Q: The target is a nuclear transport factor 2 family protein from Hyphomicrobiales, possibly just one domain of it: MSDHAETIRKLYAAFVADDRTTAESLIAPGFTFTSPHDDALDRDAYFQTCWPNGGKIEDISVETVLVEGDTAYATYKATAPGGRTFRNVEVFTFDGRLVATVDVYFGAERVNGAFAAKPRS
The starting design is a 76-residue minibinder: LNLFEDLDGLSSEEKDLYYDAFMSFRRRIGKDENGKIKVDDKEKVEKVFDELRKELPEEFKKSIDVLYDKIMKKFQ

The predicted pose of the binder on its target:
């Protein structure tokens, strides 16, 4: 089991616990965050626009963390208010022990266990 | 809370289980109005740990015990 897998699990734990200090200790100064909504947000922009969403997430259940060198793939199921659930894949790269990038791939949302009638946008 | 530090006594596998145990604990104990985990009621905390020990697989035992010890320091 690699230190990268522990770092990823610790980062998710910090995110849902609103422990920004821990999260800042795990990410590189040149960190970028990419998702369907965001294209390479830098470290400051990530903490300003994305980090507050952690308080809205009711649960993250990590399913798999696979590490290949300095790249890792994590899958999880998230629960959000209103009976919303979704599953994501996130791809991490590392610079030494620190997370250098995160790329997020969204799964479709379910509402109260049912596939949503329209995609979120 | 110093929940994510000083895990040196756990193996790599046990550290993964520790974070999973933490997520399960948070799911059950909930969060306060400020988004922080609700560790203000000792009786509720003890009940949630009883649930974790009963419901999670045996391999979680050591990780749950470490989490319990860290959380219970709040009540010393």
Where do they meet?

A: The binder's first helix, helped by flanking loops, lies against a target helix running from charged Glu6, Arg9 and Lys10 to nonpolar Ala13, Val16 and Ala17. It also reaches the target's Asp18 and Ile57 to Asp59. All structures and outcomes here come from computation, not from measured affinities. Each trial is compared with the reference, the best design so far.

Q: Should p.Tyr19Lys bind worse than the reference?

A: Yes, it is predicted to bind far worse. The binder's Tyr19 rests against the target's Glu6, Arg9 and Lys10, whereas the variant has no reliable placement. Lysine probably suffers from losing the ring's broad surface and bringing positive charge beside two positive residues.

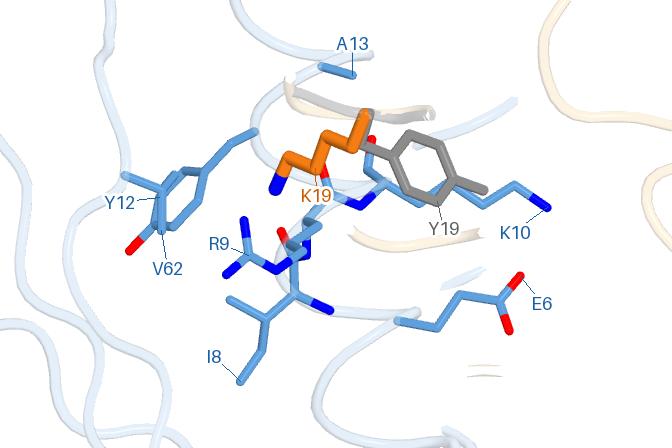
The p.Tyr19Lys variant overlaid on the earlier pose near target Glu6, Arg9 and Lys10, with the old side chain gray, the new orange and target residues blue. In every panel, a dashed line is a polar contact in that particular model; the description keeps to bonds found in a majority of the models.

Q: What is the impact of p.Tyr19Arg with p.Lys31His?

A: Predicted binding strength falls sharply. The binder loses Tyr19's ring and Lys31's faint contact with target Gly55 to Ile57, and no dependable pose emerges. Positive charge at binder position 19 is again a suspect, though the swaps cannot be separated.

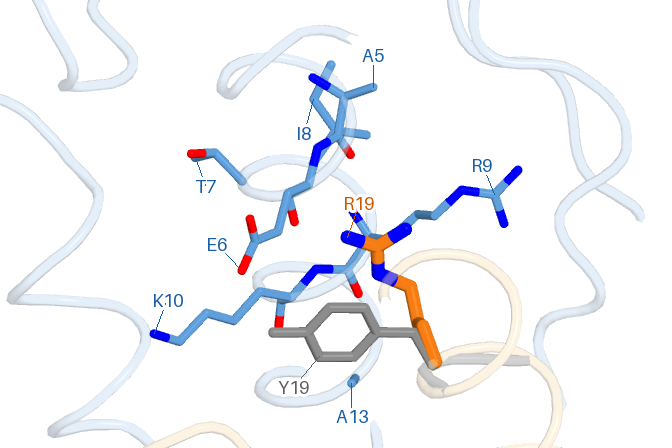
The p.Tyr19Arg swap overlaid on the earlier pose near target Glu6, Arg9 and Lys10.

Q: What is the expected outcome of p.Asp16Glu?

A: Probably improved binding, so this becomes the reference. The binder's Asp16 touches target Arg9 and forms a salt bridge with it; glutamate keeps only the touch. The binder's Arg26 also loses a hydrogen bond to target Ile57's backbone. The longer side chain may fit more comfortably, but these contacts do not explain the gain.

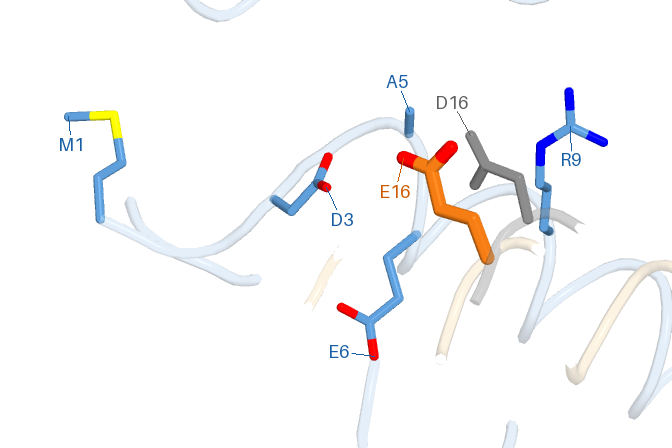
The p.Asp16Glu swap with target Ala5, Glu6 and Arg9.

Q: Can I order p.Phe4Tyr without worrying about losing binding?

A: No, predicted binding drops. The binder's Phe4, in a loop, covers target Ala13, Ala17, Asp19 and Thr22 and makes a backbone hydrogen bond to Lys10. Tyrosine hydrogen-bonds to target Asp19 and touches Lys10 and Thr22, but gives up the backbone bond and both alanines. Its hydroxyl seems to draw the ring off the nonpolar patch.

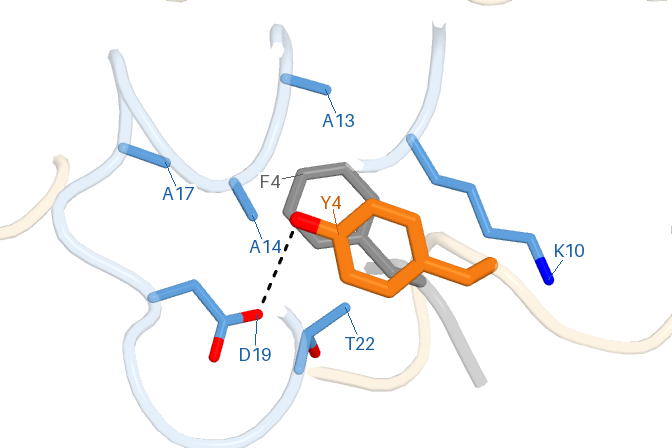
The p.Phe4Tyr swap with target Lys10, Ala13, Ala17, Asp19 and Thr22.

Q: Does p.Arg26Phe tend to improve or spoil binding?

A: It spoils predicted binding badly. The binder's helical Arg26 leans on target Val16 and hydrogen-bonds to Glu58's backbone. With phenylalanine, the complex cannot be modelled confidently. A rigid ring without hydrogen-bond donors presumably cannot perform both jobs.

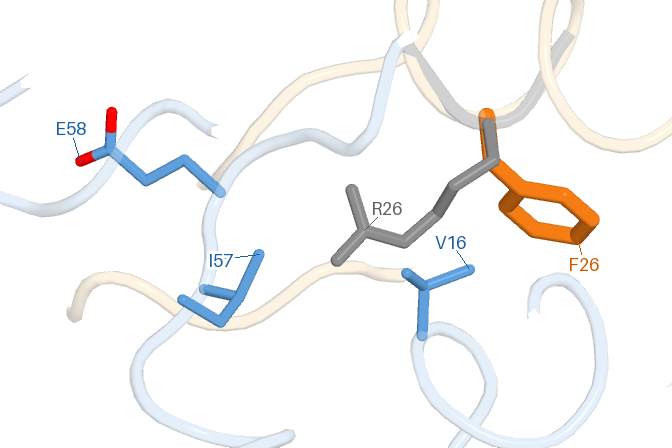
The p.Arg26Phe variant overlaid on the earlier pose near target Val16, Ile57 and Glu58.

Q: Should p.Phe4Ala bind worse than the reference?

A: Yes, far worse by prediction. Alanine only grazes target Thr22, abandoning the patch that the binder's Phe4 covers and the bond to target Lys10. Together with the tyrosine result, this suggests the spot needs both bulk and nonpolar character.

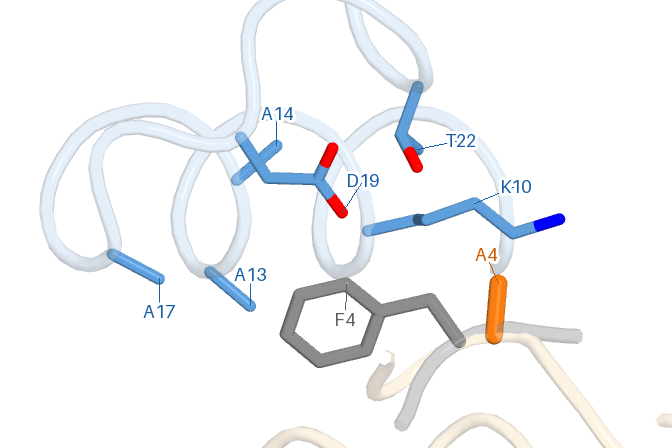
The p.Phe4Ala swap with target Ala13, Ala17, Asp19 and Thr22.

Q: How does p.Tyr19Leu affect binding strength?

A: It is predicted to decrease. Leucine retains tyrosine's contacts with target Arg9 and Lys10 but misses Glu6, and the binder's Asp20 loses its salt bridge to Arg9. The loss is milder than with lysine, suggesting that an uncharged side chain is easier to accommodate, though tyrosine's reach still helps.

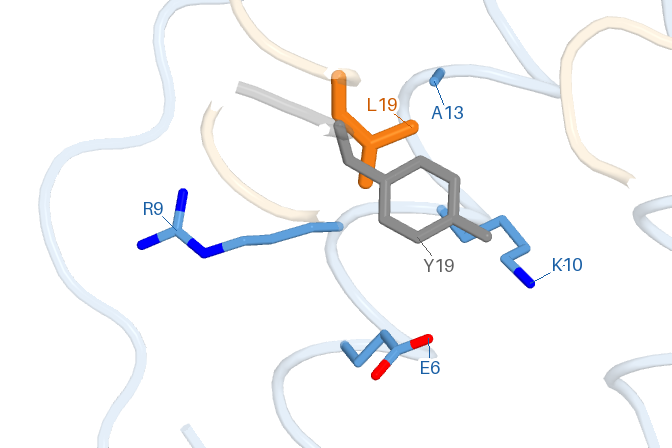
The p.Tyr19Leu swap with target Glu6, Arg9 and Lys10.

Q: What should I expect from p.Glu16Tyr with p.Asp20Pro?

A: Probably greatly diminished binding. The binder's Glu16 and Asp20 both engage target Arg9, and without them no trustworthy pose appears. Proline can disrupt a helix and tyrosine may crowd the site, but either could be responsible.

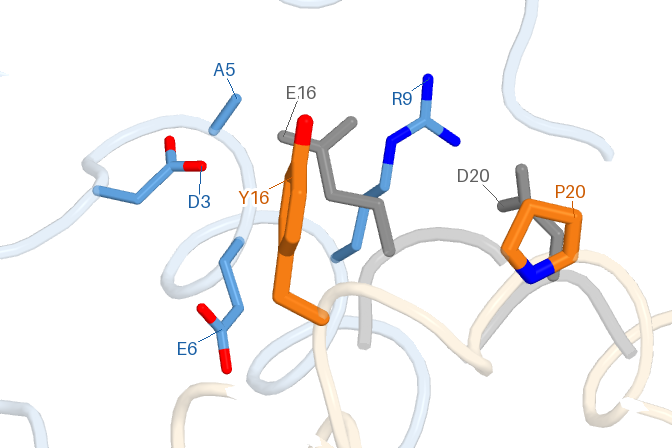
The p.Glu16Tyr and p.Asp20Pro variant overlaid on the earlier pose near target Glu6 and Arg9.

Q: Can I order p.Arg26Met without risking binding?

A: Predicted binding holds about steady, but with a caveat, and the reference stays. The binder adopts a different pose, with Met26 against target Thr64 and Leu66 instead of Val16 and Glu58. This does not show that methionine can replace arginine at the original site.

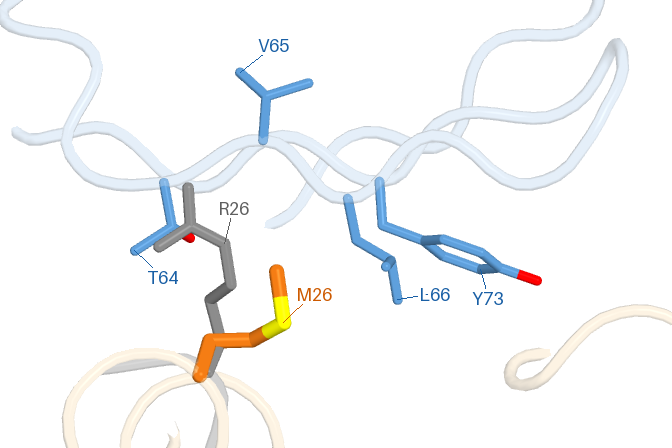
The p.Arg26Met swap, with the old binder overlaid on the new pose, near target Thr64 and Leu66.

Q: Does p.Arg27Ile with p.Asn34Asp help or hurt?

A: The pair hurts predicted binding. Isoleucine still touches target Asp59 but cannot form the salt bridge that the binder's Arg27 makes. The binder's loop position 34 merely brushes target Asp18 before and after. Losing an attraction and putting two acids near each other could both contribute.

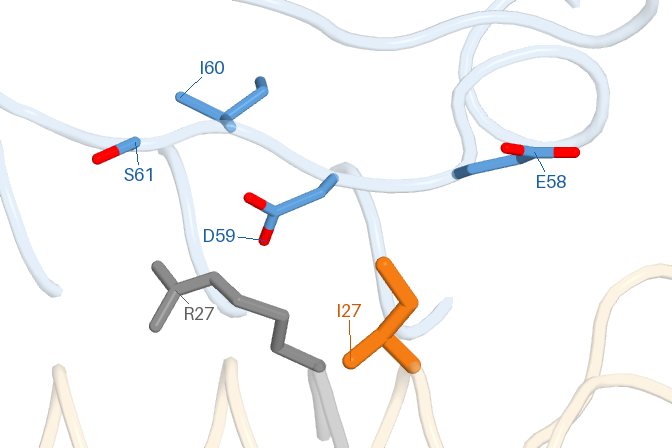
The p.Arg27Ile swap with target Glu58, Asp59 and Ile60.

Q: Should p.Asp20Gln bind worse than the reference?

A: No, it should bind better by prediction, and it becomes the reference. Binder position 20 trades its salt bridge with target Arg9 for packing against it. The binder's Ser12 gains hydrogen bonds to target Asp3 and Glu6, and its Glu16 reaches target Ala5. A longer, neutral side chain may let this end of the helix settle better.

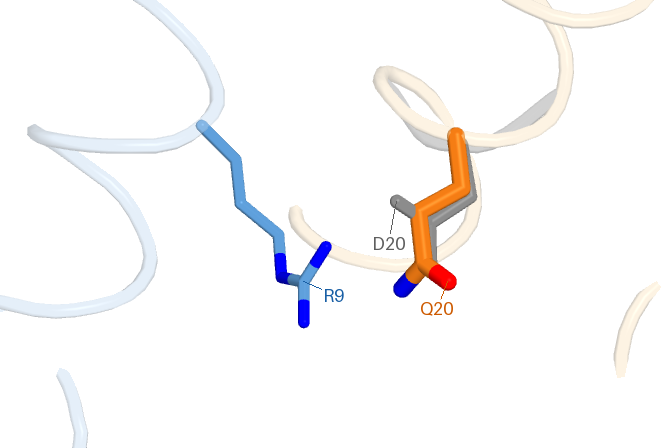
The p.Asp20Gln swap with target Arg9.

Q: What does p.Met23Leu do to binding strength?

A: Predicted strength is essentially unaffected, so the reference stays. The binder's Met23 nestles against target Tyr12, Ala13, Val16 and Ile60, while leucine only skims that area. Close packing here apparently matters less than it looks, at least with another nonpolar residue in place.

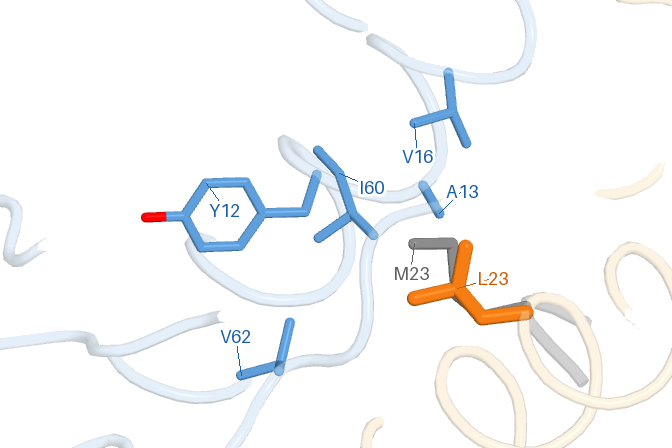
The p.Met23Leu swap with target Tyr12, Ala13, Val16 and Ile60.

Q: What is the expected outcome of p.Lys31Met?

A: Probably diminished binding. In the current reference, the binder's loop residue Lys31 hydrogen-bonds to the backbone of target Gly55 and Ile57. Methionine simply lies against Ile57 and Glu58. It has similar length but no amino group, so the missing hydrogen bonds are a likely cause.

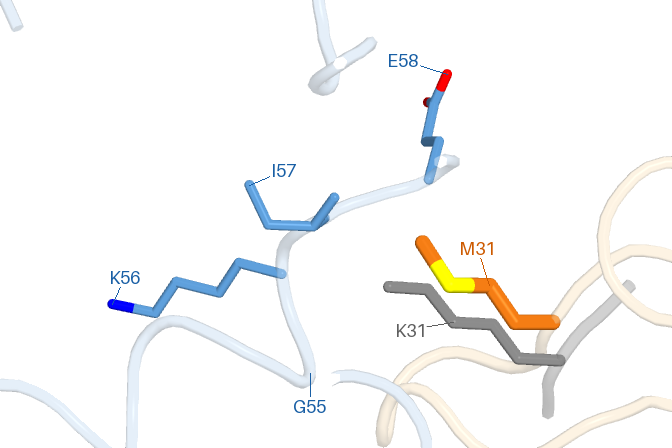
The p.Lys31Met swap with target Gly55, Ile57 and Glu58.

Q: Is p.Glu16Asp with p.Lys31Ile safe to order?

A: No, predicted binding drops steeply. The binder's Glu16 now packs against target Ala5, Glu6 and Arg9, with a salt bridge to Arg9. Aspartate keeps the bridge but packs only against target Met1. Isoleucine touches target Glu58 and forfeits lysine's backbone bonds. Both losses echo earlier trials, though their shares are unknown.

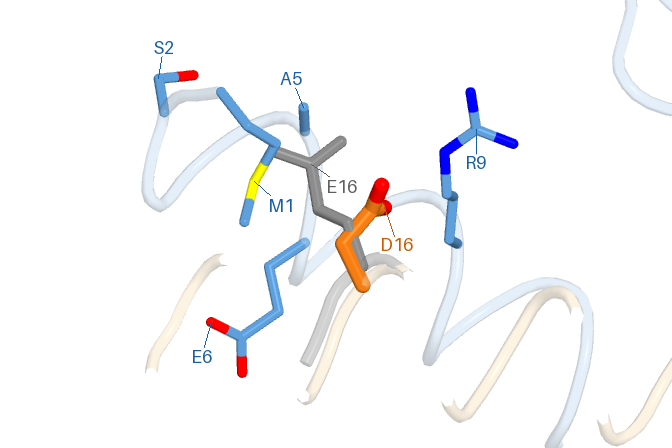
The p.Glu16Asp swap with target Met1, Ala5, Glu6 and Arg9.

Q: Does p.Glu16Thr with p.Arg26His tend to improve or spoil binding?

A: It spoils predicted binding severely. Threonine hardly reaches target Glu6 and Arg9 and makes no salt bridge. Histidine touches target Val16 and Asp59 but lacks arginine's bonds to the Val16 and Glu58 backbone. Both replacements may be too short, but neither is tested alone.

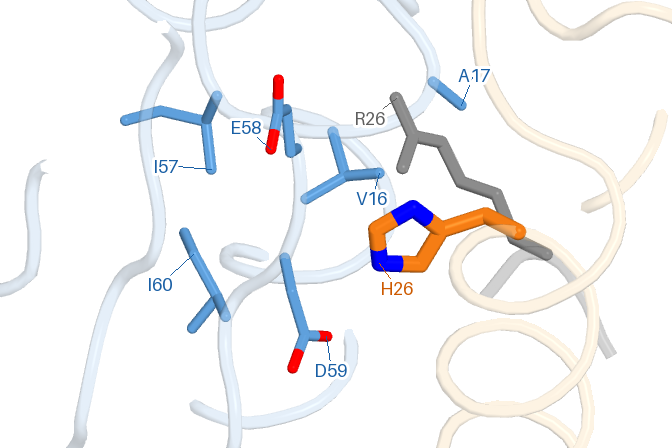
The p.Arg26His swap with target Val16, Glu58 and Asp59.

Q: Should p.Tyr19His with p.Arg26Gln bind worse than the reference?

A: Yes, it is expected to bind far worse. Histidine keeps contact with target Arg9 and Lys10 and hydrogen-bonds to Glu6, but loses tyrosine's contact with Ala13. Glutamine still touches target Val16 and bonds to Glu58's backbone, but loses the bond to Val16. So much survives that the contacts scarcely explain the size of the drop.

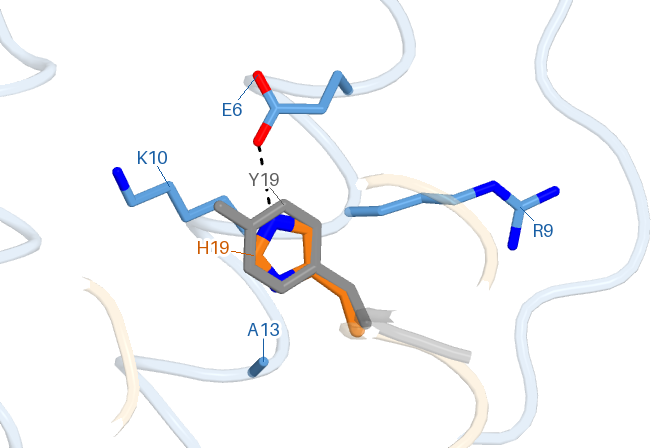
The p.Tyr19His swap with target Glu6, Arg9, Lys10 and Ala13.

Q: What is the impact of p.Glu16Gln with p.Arg27Lys?

A: Predicted binding strength increases, making this the reference. Glutamine keeps the packing against target Ala5, Glu6 and Arg9, with a hydrogen bond replacing the salt bridge. Lysine touches target Asp59 without arginine's bridge, and the binder's Arg26 regains its bond to target Ile57's backbone. Removing negative charge beside target Glu6 may help, but neither swap can be credited alone.

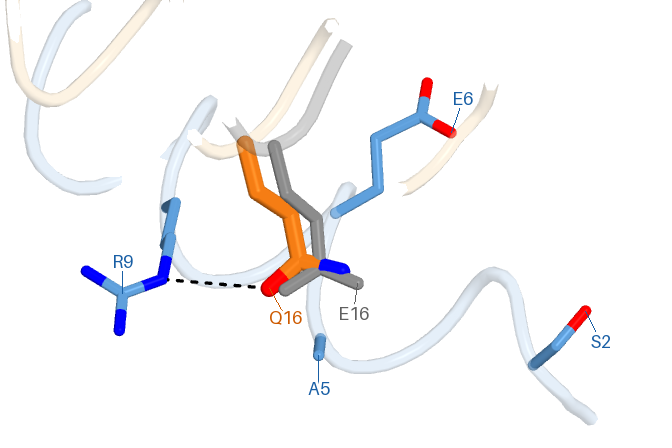
The p.Glu16Gln swap with target Ala5, Glu6 and Arg9.

Q: Which design is best overall?

A: That latest reference, which has a confidently modelled interface and is predicted to bind far better than the start. It carries p.Asp16Gln, reached through glutamate, plus p.Asp20Gln and p.Arg27Lys: LNLFEDLDGLSSEEKQLYYQAFMSFRKRIGKDENGKIKVDDKEKVEKVFDELRKELPEEFKKSIDVLYDKIMKKFQ

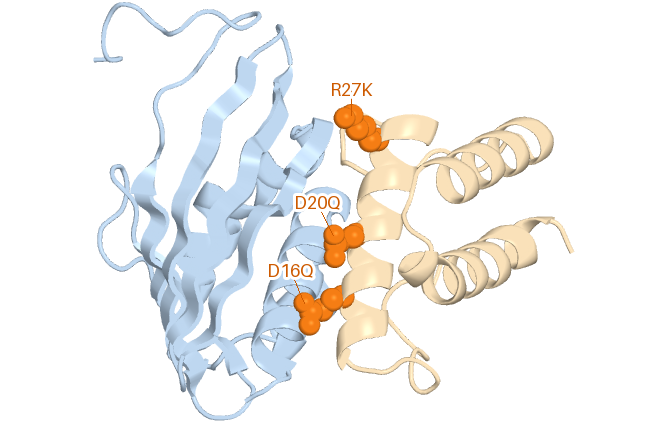
The final complex, with the target pale blue, the binder pale orange and side chains that differ from the start as orange spheres.

Q: What does this target want from a binder?

A: The predictions favor two aromatic anchors on the binder: Phe4 over the target's Ala13 and Ala17, and Tyr19 against its Arg9 and Lys10. In this pose they also favor long hydrogen-bond donors, the binder's Arg26 and Lys31, reaching the target backbone at Val16 and from Gly55 to Glu58.

Around target Arg9, they favor longer polar side chains, with glutamine at binder positions 16 and 20; a salt bridge there is not essential. Binder position 23 accepts methionine or leucine, and 27 is positively charged in every favored design. The binder's Ser12, Lys15, Phe22 and Lys36 also make contacts but go untested.

The predictions argue against shrinking binder position 4 or adding a hydroxyl there, positive charge at 19, phenylalanine at 26 and a nonpolar residue at 31. Short side chains at 16 and proline at 20 also look risky, though that evidence comes partly or wholly from paired swaps.